# Reading a nanobody interface with a DUF433 protein

Target, a DUF433 domain-containing protein from Acidobacteriota: MQVRGKNSVRGDSMVNMETIDWSECPLVEVKPGVQSGSPVLRGTRMPVNAIVDNFDYGLSAAEIAEQFEIAPEQVKAILTYAKSHRLAHPAR

Starting nanobody (VHH): QVQLVESGGGLVQAEGSLRLSCLVSGDTGEIISMGWYRQAPGKQREFVARIHRYQGPKYADSVRGRFTISKDNSKKTLYLQMGSLQPEDTAVYYCRLRSRRLYWGQGTQVTVSS

Folding the sequences together gives this model.
Amino acid sequence: MQVRGKNSVRGDSMVNMETIDWSECPLVEVKPGVQSGSPVLRGTRMPVNAIVDNFDYGLSAAEIAEQFEIAPEQVKAILTYAKSHRLAHPAR
Amino acid sequence: QVQLVESGGGLVQAEGSLRLSCLVSGDTGEIISMGWYRQAPGKQREFVARIHRYQGPKYADSVRGRFTISKDNSKKTLYLQMGSLQPEDTAVYYCRLRSRRLYWGQGTQVTVSS
């Protein structure tokens, strides 16, 4: 992979995929026995990472909502949270 | 090449029961949801019931408590068990499947006589 800036702190020490701390998202829960403990949309078995991964792949929020048949406002809220928490939590 | 074929419709007296079947053939890929819709003469197609890969089943208010949606994965068949049928349930019933694409069956007629 092209390193993320040869003159920045984003070099090879950040080879792990970006992760999002979902612990503060009111739309997300982690339940034992559901999706192997992966974060899901509250009240469902819908993995929130599937929403984020499809958006990162290039699908719009509307396309994601249509494909997974989930409320568009929930998709938008999840994506908004993901965007701000990638930016609000720089690598520590 | 994906096909949905409904069956099990027919004429039944009020308060009777029917079970609709929807046979799925072809390569659908990952199925997100399957469901039933219906269309009465002169009306728009309306939602009846659906199952979803990630959410619990959902029913229209008009059928909740009387209809039960289920599937048998080994037979690739979606079912709608319809009980306590009333004349207003008369309609063509359509099977619907959402994967990466949306598929519809041809419909099966249900007629409930008073």

The target site combines helical residues (A50, D53, N54, Y57, E63, E66, Q67, F68) with loop residues (Q35, R45, M46, P47, L59, E69, I70). Numbering is sequential along each chain, with no antibody scheme.

Every statement about binding rests on a computed assessment of a modelled structure, and nothing is measured. Each design changes the binder and is compared with the incumbent, the best design so far, initially the starting nanobody.

## Y54H

Q: Binder Y54, in CDR2, lies against target R45, M46, P47 and F68 and shares a backbone hydrogen bond with R45. What does histidine do here?

A: Predicted binding is greatly reduced, and no reliable pose emerges. The smaller, more polar ring probably covers this largely hydrophobic patch poorly.

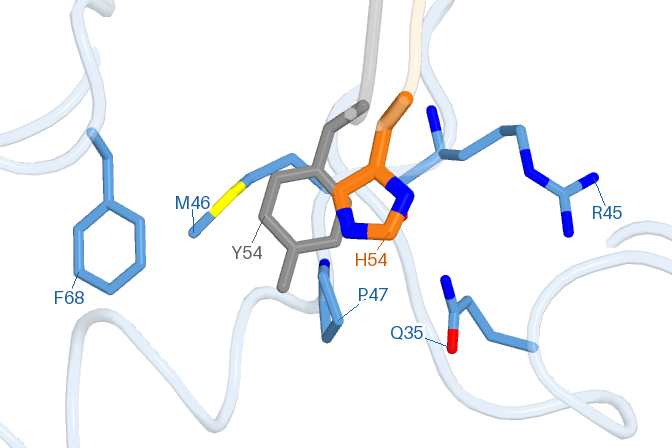
Y54H is laid onto the earlier pose near target Q35, R45, M46, P47 and F68, with the old side chain gray, the new one orange and the target blue. These views use one predicted model apiece and draw its polar contacts as dashes; some don't hold up in repeat predictions, and the text doesn't count them.

## R96N

Q: In CDR3, binder R96 forms a salt bridge with target E69. How does asparagine compare?

A: The change sharply reduces predicted binding and leaves the pose uncertain. Short and neutral, asparagine presumably cannot replace arginine's reach and charge.

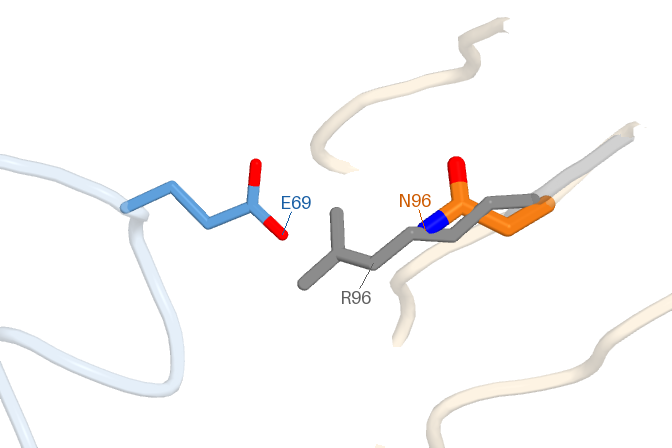
R96N is laid onto the earlier pose beside target E69.

## S33L

Q: Binder S33, in CDR1, hydrogen-bonds to target E69. What follows when it becomes leucine?

A: Predicted binding is essentially unchanged, so the incumbent stays. L33 rests against E69 and the pose shifts: binder R50 gains a salt bridge to E69, and I32 reaches target Q67. Meanwhile, binder Y54 loses its bond to R45, and Q55 leaves target T44 and the E69 backbone. Gains and losses seem to cancel.

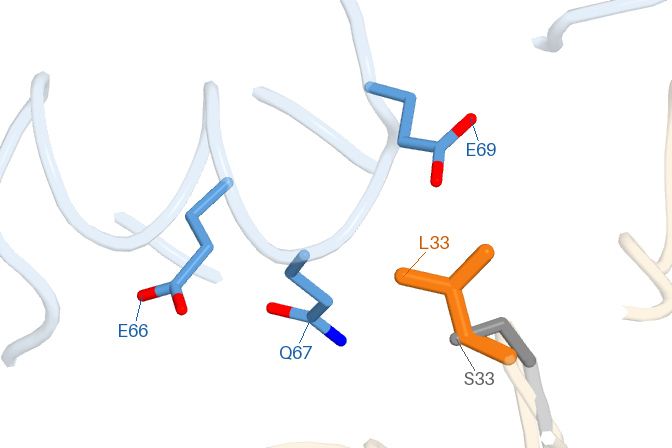
S33L is shown with target E66, Q67 and E69, the old binder laid onto the new pose.

## Y54Q + S99Y

Q: Binder Y54 covers the target's M46, P47 and F68 patch, while S99 in CDR3 only grazes target Q67. What happens with glutamine and tyrosine, respectively?

A: Predicted binding is much reduced, with no dependable pose. Losing the ring at 54 is a plausible cause, given Y54H, but S99Y may contribute.

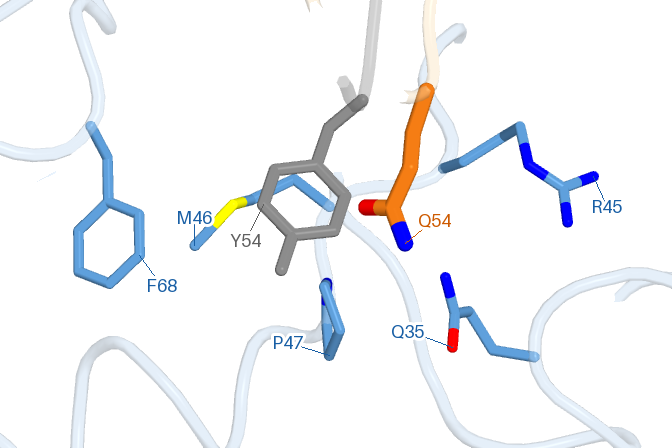
Y54Q is laid onto the earlier pose near target Q35, R45, M46, P47 and F68.

## Y54T + Q55M

Q: Next to binder Y54 and its hydrophobic patch, Q55 touches target T44 and hydrogen-bonds to the E69 backbone. How do threonine at 54 and methionine at 55 fare?

A: The pair greatly reduces predicted binding, and the model finds no convincing placement. Threonine offers less surface than tyrosine, and methionine lacks glutamine's amide. Either loss could matter.

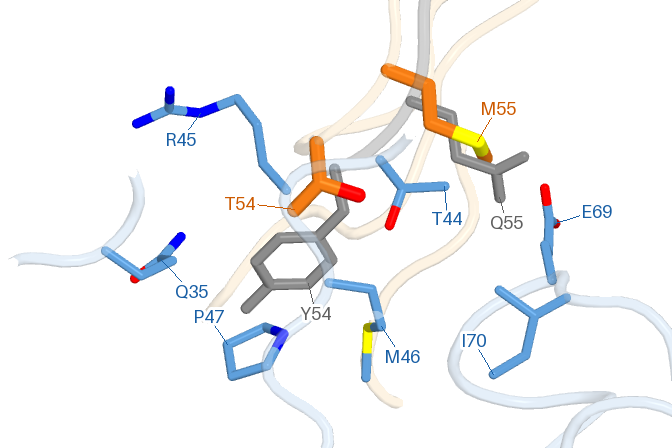
Y54T + Q55M is laid onto the earlier pose near target Q35, T44, R45, M46, P47, E69 and I70.

## P57I

Q: Binder P57, in CDR2, makes no consistent contact with the target. What is the effect of isoleucine?

A: Predicted binding is improved, and this design becomes the incumbent. I57 makes no lasting contact either. Elsewhere, binder R50 gains a salt bridge to target E69 and I32 meets Q67, while hydrogen bonds from binder S33, H52 and Y54 to target E69, F68 and R45, respectively, disappear.

Removing proline may let the loop settle differently. The new contacts alone do not explain the gain, since S33L produces them too.

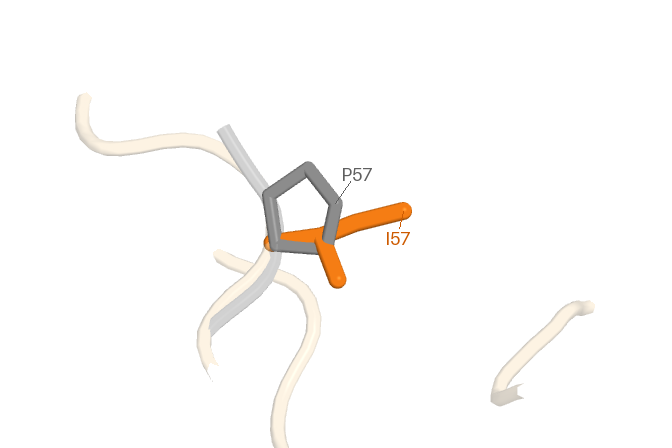
P57I is shown with the old binder laid onto the new pose and no target residue close enough to draw.

## I32Y + R98W

Q: Binder I32, in CDR1, touches target Q67 and F68. R98, in CDR3, touches Q67 and forms a salt bridge with E66. What comes of making both aromatic?

A: Together they improve predicted binding, giving a new incumbent that retains I57. Y32 keeps the same partners, while W98 gives up the salt bridge and lies across target E63, E66 and Q67. Broad rings may suit this helix, since even polar side chains offer carbon stems to lean on. This design cannot divide the credit.

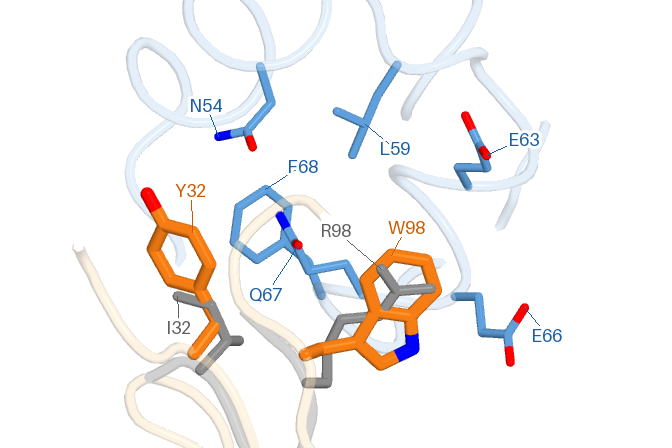
I32Y + R98W is shown with target N54, L59, E63, E66, Q67 and F68.

## Q55R + W98R

Q: Binder Q55 now hydrogen-bonds to the backbone of target F68, and W98 spans E63, E66 and Q67. What if both become arginine?

A: Predicted binding is sharply reduced. R98 regains its salt bridge to E66 but misses E63. R55 only brushes target T44, F68, E69 and I70, and binder R100 loses its backbone hydrogen bond to Q67. Added charge apparently fails to repay the lost fit, though either change could be responsible.

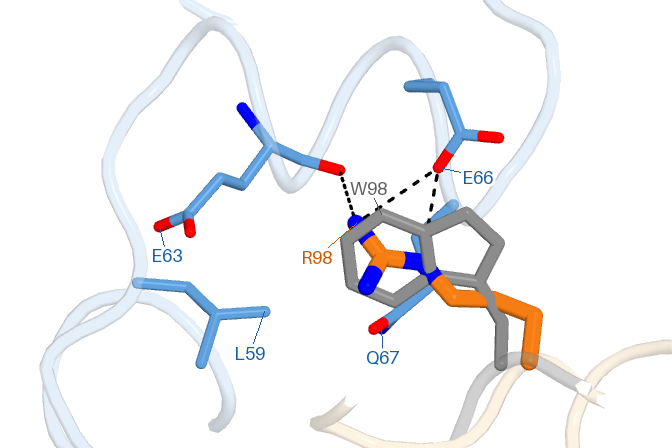
W98R is shown with target L59, E63, E66 and Q67.

## S33A + Y54F

Q: Binder S33 now just skims target Q67 and E69, while Y54 nestles against Q35, M46, P47 and F68. What does removing both hydroxyl groups do?

A: Despite the modest chemical change, predicted binding is greatly reduced and no trustworthy pose remains. Neither hydroxyl has an evident hydrogen bond to the target in the incumbent, so the contacts do not explain this result.

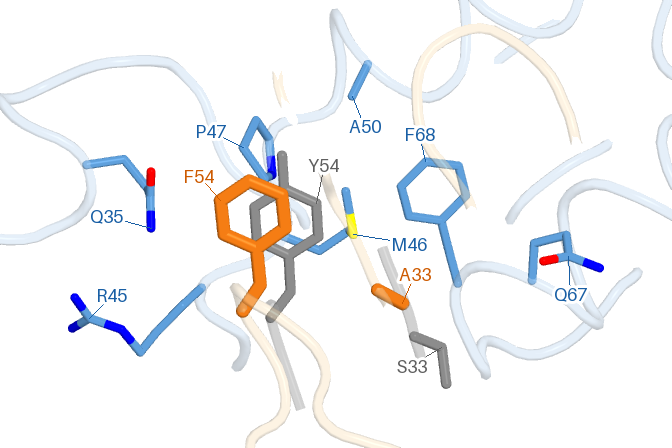
S33A + Y54F is shown with target Q35, R45, M46, P47, A50, Q67 and F68.

## R100P + R101T

Q: In CDR3, binder R100 lies along target N54 and Y57, hydrogen-bonds to N54 and makes a backbone hydrogen bond with Q67. R101 hardly meets Q67. How do proline and threonine compare?

A: A large reduction in predicted binding follows. P100 touches target Y57 and L59 without those bonds, and T101 grazes Y57. Binder R96 trades its E66 salt bridge for a hydrogen bond to Q67, W98 exchanges E66 for F68, and Y32 leaves Q67. Proline, which cannot donate hydrogen bonds and restricts the backbone, is the likelier cause, though it is not tested alone.

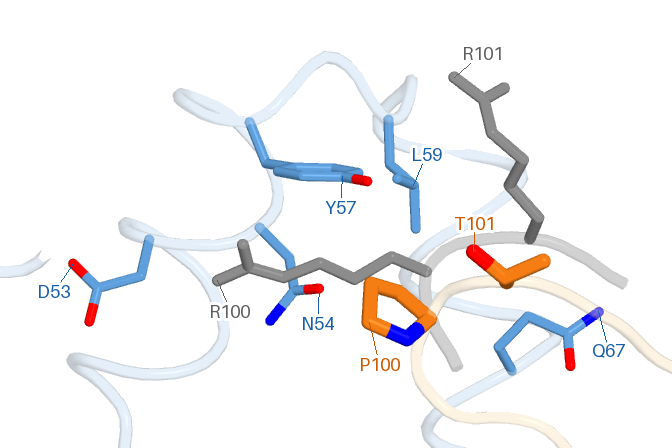
R100P + R101T is shown with target D53, N54, Y57, L59 and Q67.

## W98T + S99Y

Q: Binder W98 covers target E63, E66 and Q67, and S99 is at the fringe of Q67. What happens when 98 becomes threonine and 99 takes a ring?

A: Predicted binding is reduced. T98 reaches only Q67, Y99 remains peripheral, and binder R96 loses its salt bridge to E66. A ring at 99 seems poorly placed to replace the one at 98.

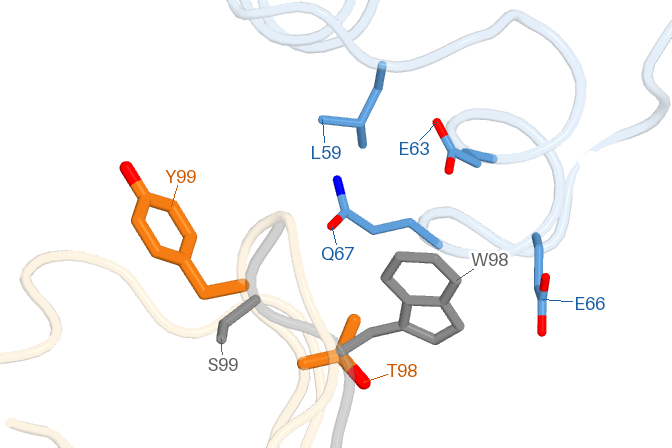
W98T + S99Y is shown with target L59, E63, E66 and Q67.

## R96N, with Y32, I57 and W98

Q: In the incumbent, binder R96 forms its salt bridge with target E66 instead of E69. How does asparagine fare in this setting?

A: Again predicted binding is greatly reduced, and the pose cannot be trusted. With either glutamate as partner, the long, positive side chain appears important.

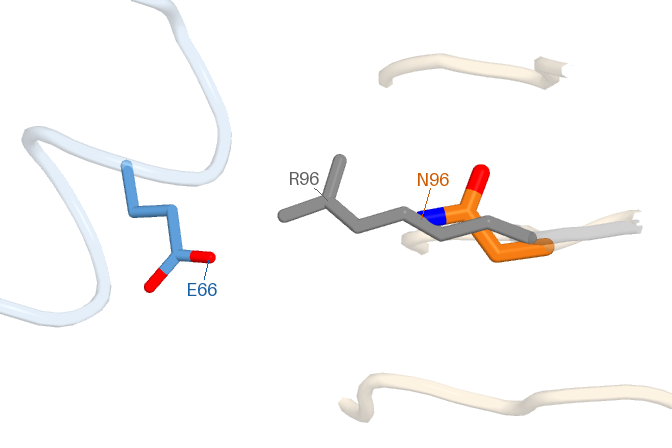
R96N is laid onto the earlier pose beside target E66.

## Y32V + S99F

Q: Binder Y32 leans on target Q67 and F68, while S99 scarcely touches Q67. What do valine and phenylalanine bring?

A: This combination reduces predicted binding. V32 keeps both partners, F99 stays marginal, and binder R100 loses its hydrogen bond to target N54. Valine may fill the space less well, but the effect of F99 cannot be separated.

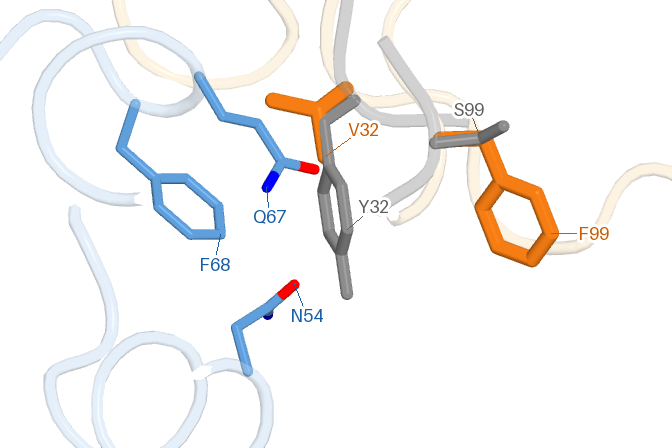
Y32V + S99F is shown with target N54, Q67 and F68.

## Y32H + R50Y

Q: Binder Y32 contacts target Q67 and F68, and R50 in CDR2 lies against E69 in a salt bridge. What follows from histidine at 32 and tyrosine at 50?

A: Predicted binding is heavily reduced, without a credible pose. Tyrosine cannot supply the salt bridge, and histidine puts a more polar ring beside F68. Both are possible causes.

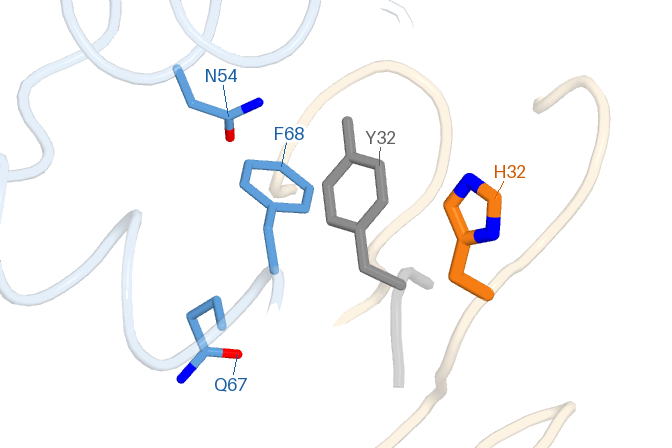
Y32H is shown with target N54, Q67 and F68.

## Y32R + L102M

Q: Binder Y32 sits against target Q67 and F68, while L102 in CDR3 lightly touches E66. What is the result of arginine and methionine, respectively?

A: The design has far reduced predicted binding and no secure placement. A charge beside hydrophobic F68 seems the more disruptive change, although L102M may share the blame.

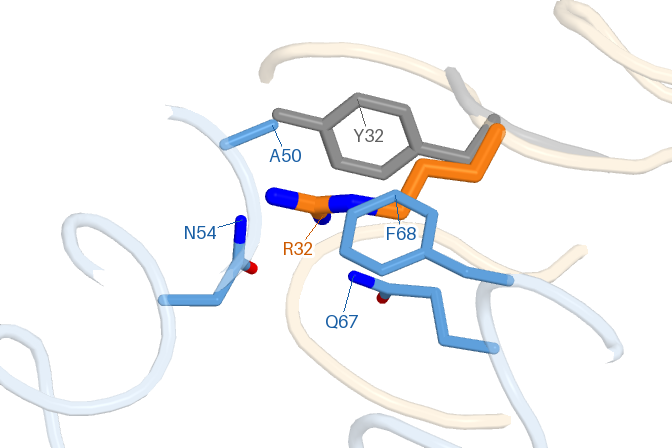
Y32R is laid onto the earlier pose near target A50, N54, Q67 and F68.

## W98Y

Q: Binder W98 stretches over target E63, E66 and Q67. How does another aromatic residue, tyrosine, compare?

A: Predicted binding is greatly reduced. Y98 retains only Q67, and binder R50 no longer lies closely against E69. Tryptophan's fused rings probably give a coverage that tyrosine cannot. Size is not the whole explanation, because the design with the smaller T98, alongside Y99, suffers less.

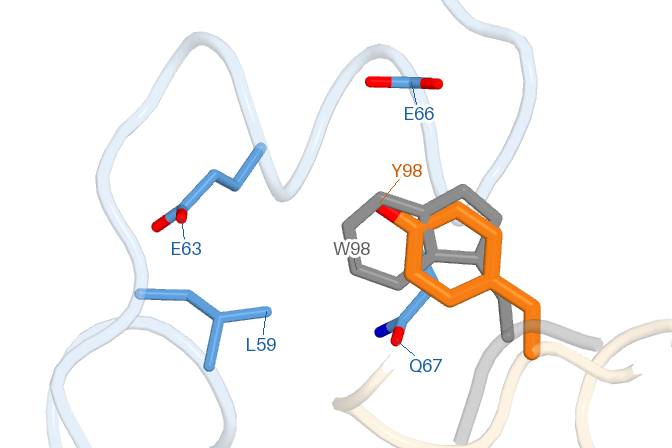
W98Y is shown with target L59, E63, E66 and Q67.

## What the target wants

The best design carries I32Y + P57I + R98W. Its predicted binding is greatly improved over the start, and its interface is modelled with confidence.

Final nanobody: QVQLVESGGGLVQAEGSLRLSCLVSGDTGEIYSMGWYRQAPGKQREFVARIHRYQGIKYADSVRGRFTISKDNSKKTLYLQMGSLQPEDTAVYYCRLWSRRLYWGQGTQVTVSS

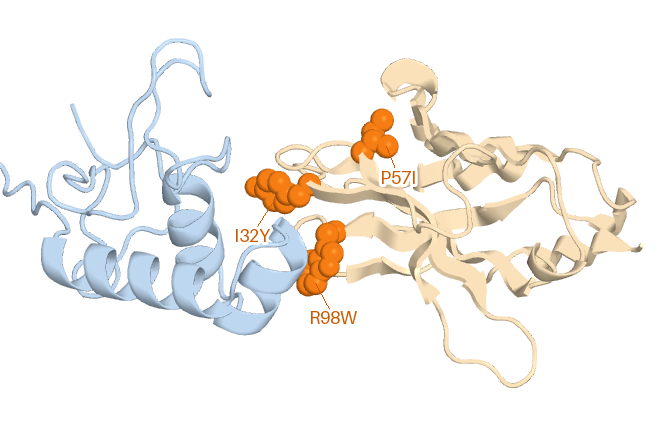
The whole final complex shows the target in pale blue, the binder in pale orange and side chains that differ from the start as orange spheres.

The predictions favor aromatic cover: binder Y54 on target Q35, M46, P47 and F68, Y32 on Q67 and F68, and W98 along E63, E66 and Q67. Single changes support Y54 and W98, while the case for Y32 rests on pairs.

Around these rings, they favor long, positive side chains, with binder R96 paired to target E66, R50 to E69, and R100 reaching N54, Y57 and Q67. Of these, only R96 is tested alone. Binder H52 and Q55 add hydrogen bonds to the backbones of target Q67 and F68, respectively. Isoleucine is preferred to proline at binder 57, apparently through an indirect effect.

The predictions argue against replacing binder Y54 or W98, even with another ring, and against neutralizing R96. More tentatively, they discourage small or more polar residues at 32, proline at 100, and relying on a ring at 99 to recover contact lost elsewhere.